User: My target is the manganese transport regulator from the Terrabacteria group: MTKSSEDYLEAIYELAGSENKPVRSVDIADKLGVSRPSVNNALNILKKEQMVVQEPYGAISLTCQGQLYGQSIYGRHMTLFNFLHLVLGVDPETAEEEACEIEHTVSEDTIRRWREFTDKQLAG
My starting minibinder is: SSYAKYMAKEMEQARKALRRFRASGGSEEEFEELKDDLQYALYVMYKYGAADEAQELLDRVDDADGAELEEIFREAQELLERILQ

Folding the sequences together gives this model.
């Protein structure tokens, strides 16, 4: 999975919510600030990778595999966001942007250690 | 409750599209956006609310002109209110 594809899958995961509701391509474009053609290209890749399936009226939904992978990516993002914002005091908008940039560059072992540290600091 | 908020959100998007359509003087671009957003709001009501009533409205959308879309919008809003009671 590429960095770009992971960002799309994470956005879809957040939009689908816990009930895994269908997600419109227009809502993905709005959330990520990207063009409709870019979203359509990303969705074709995600369909090929069996992360999403087509729904009526221009929407998609996550497969079981897509939900699990999206949940993993979202967990990494939230770990970094919580560390930056809640532990270091970085403003929310900056913490969100920097979490997105960092989450693709660190190993799973580093994220696990980061999570353990962050959780300990917030549990206080 | 989550589906209630989802239906309401999609109906609100359709209402915003209707406002843009009216403000544009009925432009083709805003007409297609209204049609798309109204169809999706009705699809969500079909899936999570009142399938038969939503389907009847969906059947009317494809061939609707602007005046018909506004009428279907009002009926969709009334349907949503009944679903959420």
């Amino acid at each position: 999975m590429t960095k770009s594809s992971e960002d799309y899958l994470e956005a879809i995961y957040e939009l689908a919510g816990s009930e895994n509701k269908p997600v419109r391509s227009v809502d993905i474009a709005d959330k990520l600030g990207v063009s409709r053609p870019s979203v359509n290209n990303a969705l074709n890749i995600l369909k090929k990778e069996q992360m999403v399936v087509q729904e009526p009226y221009g929407a998609i939904s996550l497969t079981c595999q897509g939900q699990l992978y999206g949940q993993s990516i979202y967990g990494r993002h939230m770990t970094l966001f919580n560390f930056l914002h809640l532990v270091l005091g970085v403003d929310p908008e900056t913490a969100e942007e920097e979490a997105c940039e960092i989450e693709h560059t660190v190993s799973e072992d580093t994220i696990r250690r980061w999570r353990e540290f962050t959780d300990k600091q917030l549990a206080g | 409750s989550s589906y209630a908020k989802y239906m309401a959100k999609e109906m609100e998007q359709a209402r915003k599209a209707l406002r843009r359509f009216r403000a544009s003087g009925g432009s083709e671009e805003e007409f297609e956006e209204l049609k798309d957003d109204l169809q999706y709001a009705l699809y969500v009501m079909y899936k999570y609310g009142a399938a038969d009533e939503a389907q009847e409205l969906l059947d009317r959308v494809d061939d609707a002109d602007g005046a018909e879309l506004e009428e279907i919008f009002r009926e969709a809003q009334e349907l949503l209110e009944r679903i959420l009671q």
How does it sit?

Reply: All structures and effects here are computer predictions, not measurements. On binder helix 1, S2, Y3 and Y6 meet the target's E19, K21 and P22, while K9 and E10 pair with target D27 and R24. On helix 2, D37 and Y40 meet target R24, Q39 and Y43 lie against target Y57, K47 pairs with target E55, and Y48 touches target P22. This design is our initial reference.

User: Briefly, Y6R with Y40L and binding?

Reply: Predicted to impair it greatly. Y6 lay against target K21 and hydrogen-bonded to P22's backbone, while Y40 covered target R24 and A59. The variant cannot be placed reliably, and either lost ring could be responsible.

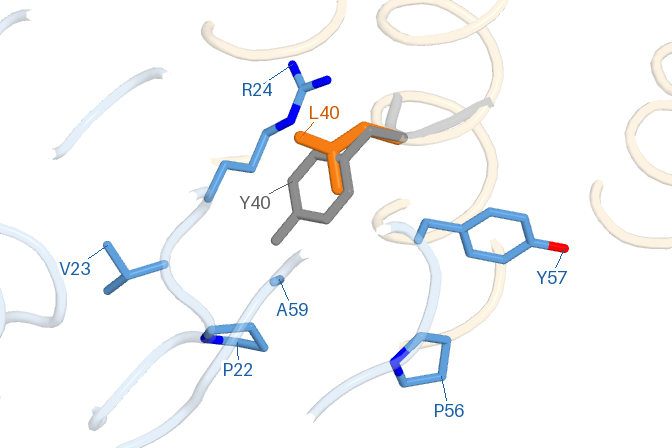
Y40L overlaid on the earlier pose near target P22, R24 and A59, with the old side chain gray, the new orange and target residues blue. In every panel, a dashed line is a polar contact in that particular model; some don't hold up in repeat predictions, and the text doesn't count them.

User: What verdict would you give Q39S with Y40Q?

Reply: Very unfavourable; predicted binding drops sharply. No dependable pose emerges. Smaller polar side chains probably cover less of target Y57, R24 and A59 than Q39 and Y40 do.

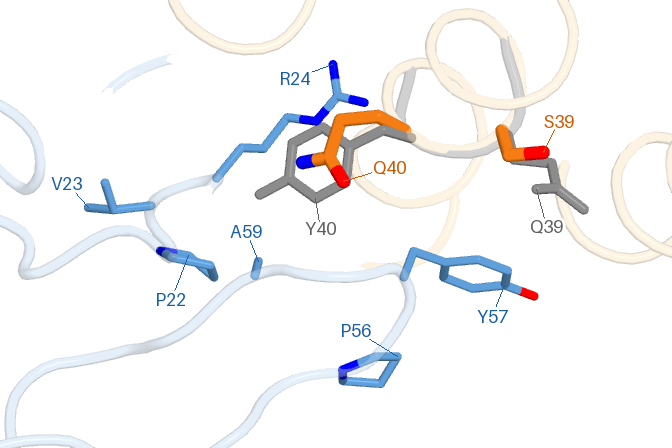
Q39S and Y40Q overlaid on the earlier pose near target R24, Y57 and A59.

User: How does D36E with Y40F stack up against the reference?

Reply: Ahead in predicted binding, so it becomes the reference. D36 only grazed target R24, whereas the longer E36 reaches a salt bridge with target R36. F40 keeps the ring's contacts and adds target P22. Together these apparently outweigh losing the binder's K9 and E10 salt bridges.

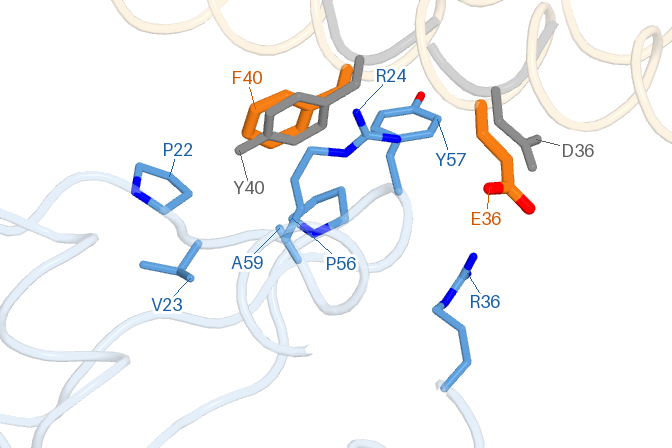
D36E and Y40F beside target P22, R24, R36 and A59.

User: What do D37L and Y43R do to binding?

Reply: They are predicted to weaken it severely, leaving the pose uncertain. Leucine cannot replace D37's salt bridge to target R24, and arginine lacks the ring that Y43 rests on target P56 and Y57.

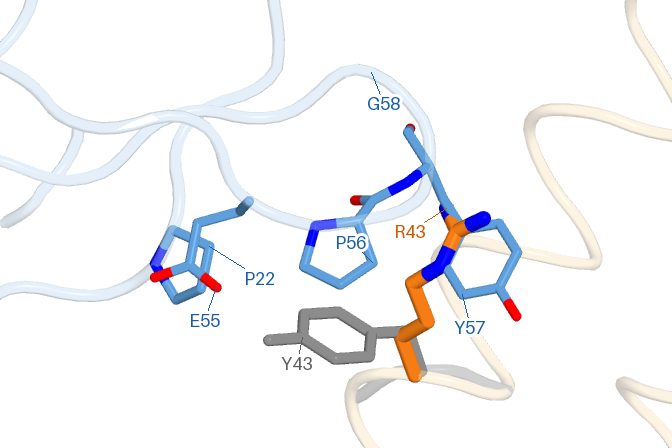
Y43R overlaid on the earlier pose near target E55, P56 and Y57.

User: Your verdict on E36W with Q39K?

Reply: Strongly unfavourable in the prediction, with no trustworthy pose. Tryptophan removes the charge that pairs with target R36, and lysine replaces the glutamine against target Y57. Either could matter.

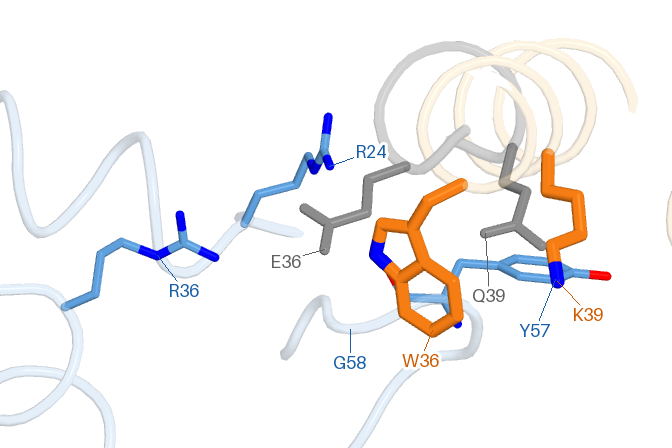
E36W and Q39K near target R24, R36 and Y57.

User: How does Y3D with D37Y compare?

Reply: Behind the reference in modelled binding. D3 gains a salt bridge to target K21 but puts negative charge beside target E19, where Y3 packed. Y37 merely rests against target R24, giving up a salt bridge. Extra packing by binder F40 and Y43 apparently cannot compensate.

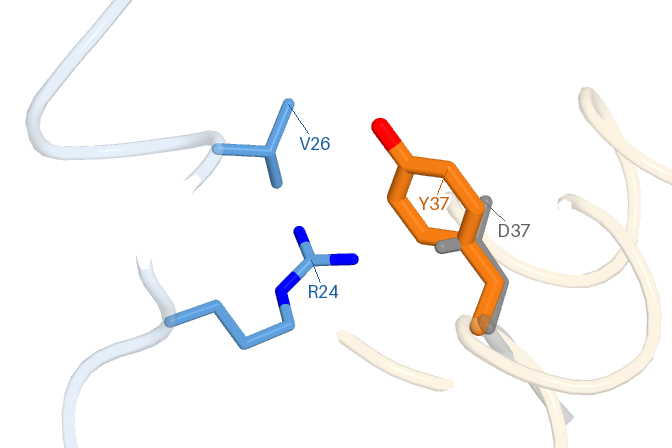
D37Y beside target R24 and V26.

User: And E36W with L58M, briefly?

Reply: Binding is expected to suffer badly, and the placement is unreliable. Binder L58, on helix 3, touched target Y57. Both E36W variants fare poorly, pointing to the lost bridge with target R36, though neither isolates it.

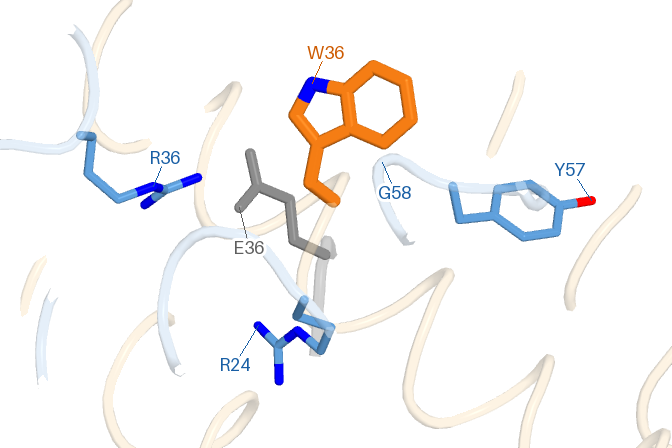
E36W near target R24, R36 and Y57.

User: What is the verdict on E10I with V44L?

Reply: Favourable; predicted binding rises, and both are carried forward. I10 makes no stable contact but removes a negative charge near target D27, probably easing repulsion. The longer L44 reaches target P22, which V44 did not. Binder Q13 also gains a hydrogen bond to target R24, and Y43 packs more widely.

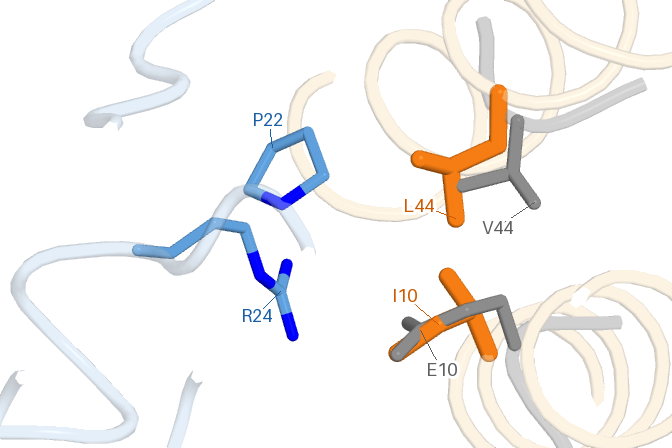
E10I and V44L beside target P22 and R24.

User: Where does Y3I with Q13D stand against the reference?

Reply: Ahead on predicted binding, making it the new reference. I3 keeps the packing on target E19 and K21 and adds a backbone hydrogen bond to E19. D13 turns a hydrogen bond with target R24 into a salt bridge. Binder I10 now lies against that arginine too, although K9 brings a like charge close.

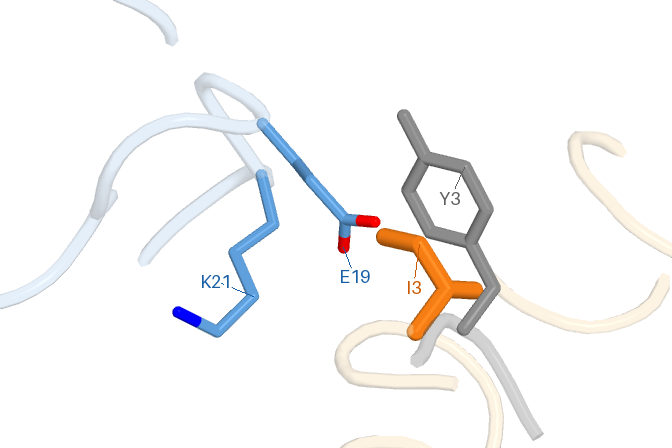
Y3I beside target E19 and K21.

User: What about Q39F with D62M?

Reply: They are predicted to impair binding, so the reference stands. F39 touches target Y57 as Q39 did, and M62 loses D62's faint contact with it. These small differences do not explain the decline.

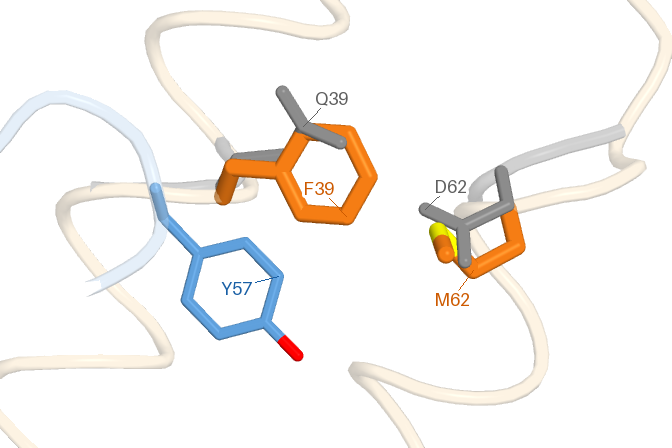
Q39F and D62M beside target Y57.

User: How would you judge I10G with F40P?

Reply: Very unfavourable; expected binding plunges, with no credible pose. I10 packed against target R24, and F40 covered target P22, V23, R24 and A59. Glycine and proline remove much of that surface and tend to destabilise helices.

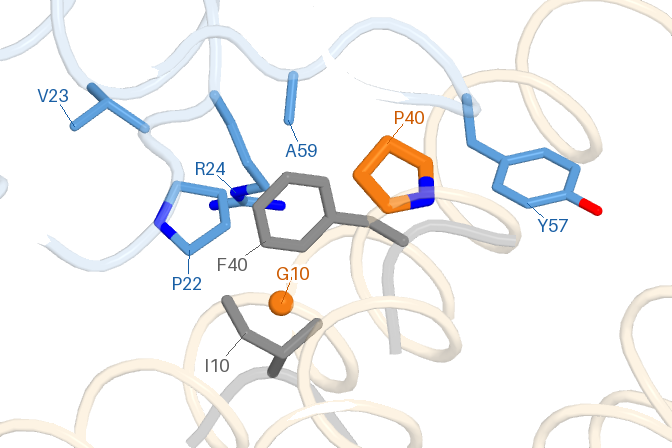
I10G and F40P near target P22, V23, R24 and A59.

User: How does E36K with L44F measure up?

Reply: Behind the reference in predicted binding. K36 loses the bridge to target R36. F44 touches target K21 as well as P22, but other contacts shift: binder Y6 trades its hydrogen bond to P22 for one to target D27, while I10 and D37 lose their hold on target R24. The larger ring may disturb the fit.

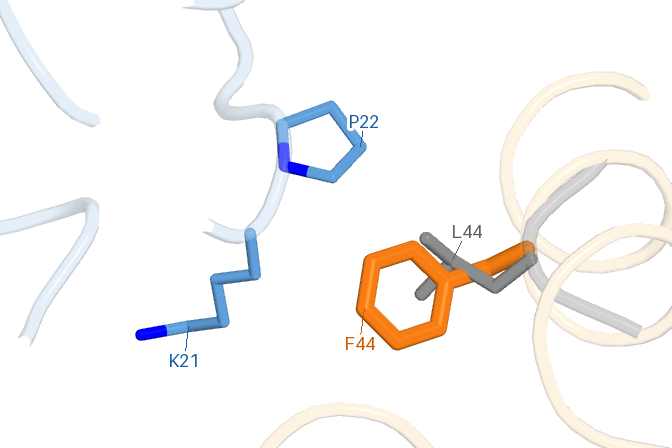
L44F beside target K21 and P22.

User: In short, F40L with Y43F?

Reply: A large predicted loss of binding. L40 keeps target R24 and A59 but misses P22 and V23. Without a hydroxyl, F43 cannot hydrogen-bond to target E55, and it packs less widely. Binder Y48 also leaves target P22. The damage is plausibly shared.

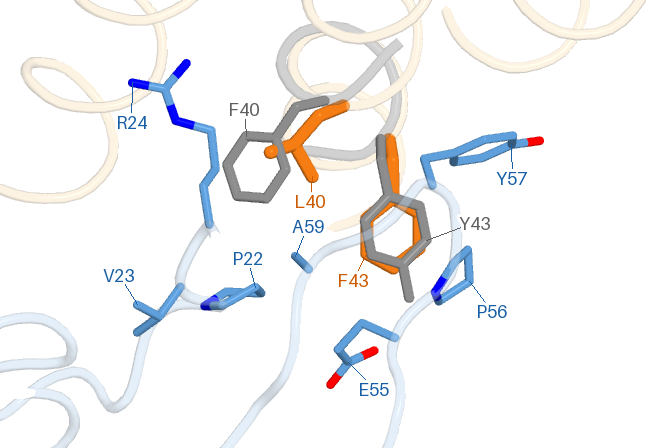
F40L and Y43F beside target P22, V23, R24, E55 and Y57.

User: Your verdict on S2R with Y6E?

Reply: Unfavourable; modelled binding falls. R2 only brushes the target around E19, where S2 made a hydrogen bond. E6 forms a salt bridge with target K21, but loses the hydrogen bond to P22's backbone and sits near target D27, which probably repels it.

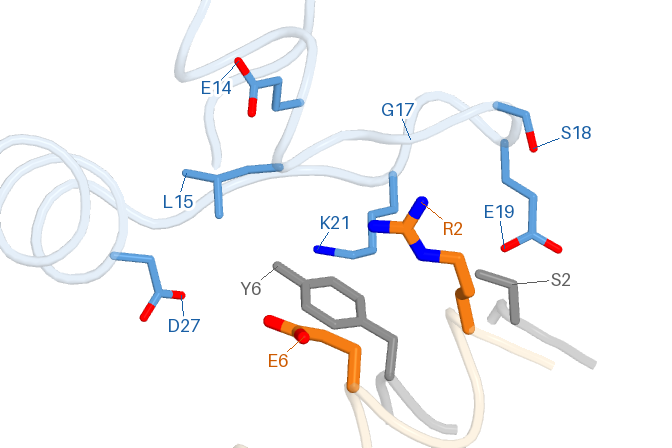
S2R and Y6E beside target E19, K21 and D27.

User: How does Y43M with K47L fare against the reference?

Reply: It trails in predicted binding. Both new side chains touch target P22, and M43 keeps target Y57, but the hydrogen bond and salt bridge to target E55 disappear. Nonpolar packing seems a poor exchange for them.

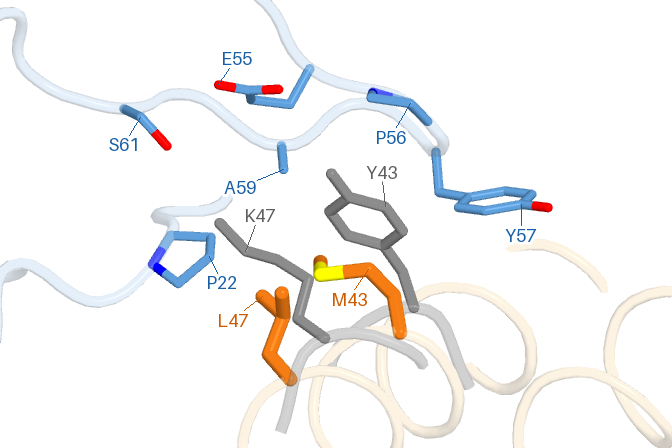
Y43M and K47L beside target P22, E55 and Y57.

User: What do K9L and D13N do?

Reply: They are expected to weaken binding. L9 removes a positive charge near target R24, but neutral N13 loses the salt bridge to it, and binder I10 loses its contact there. Those losses probably outweigh any relief from repulsion.

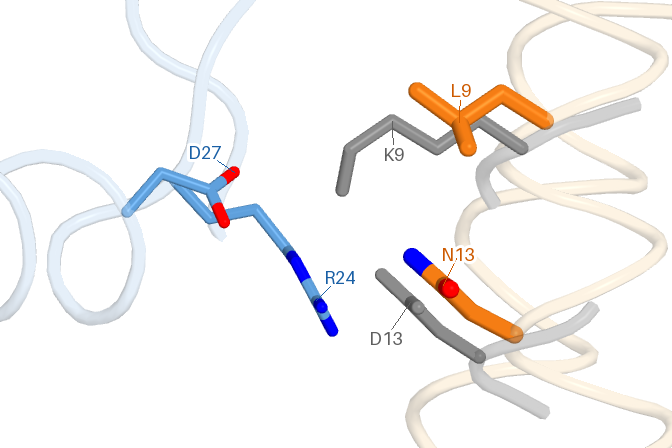
K9L and D13N near target R24 and D27.

User: Which design is best overall, and what does this target want?

Reply: The reference from the Y3I and Q13D round, which also carries E10I, D36E, Y40F and V44L. Its modelled interface is confident, and its predicted binding far exceeds the start's: SSIAKYMAKIMEDARKALRRFRASGGSEEEFEELKEDLQFALYLMYKYGAADEAQELLDRVDDADGAELEEIFREAQELLERILQ

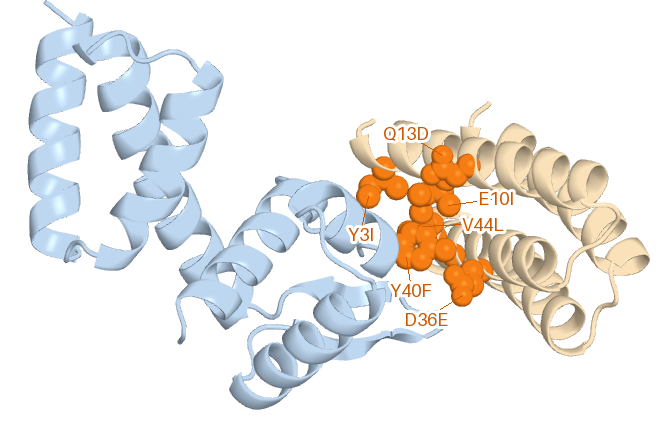
The final complex, with the target pale blue, the binder pale orange and side chains differing from the start as orange spheres.

Mutations came in pairs, so individual roles are inferred. The predictions favour acidic binder residues facing the target's arginines: D13 and D37 for R24, and E36 for R36. They favour an aromatic ring at binder position 40 across target P22, V23, R24 and A59, with aliphatic I10 and L44 nearby. Target E55 suits the binder's Y43 hydroxyl and K47 charge, while Q39 and Y43 cover target Y57. Along the target's E19 to P22 loop, the preferred set is small polar S2, nonpolar I3 and hydrogen-bonding Y6.

The predictions argue against stripping the rings from binder positions 6, 40 and 43, removing the acids at 13, 36 and 37, placing negative charge beside target E19 or D27, and putting glycine or proline into the contacting helices.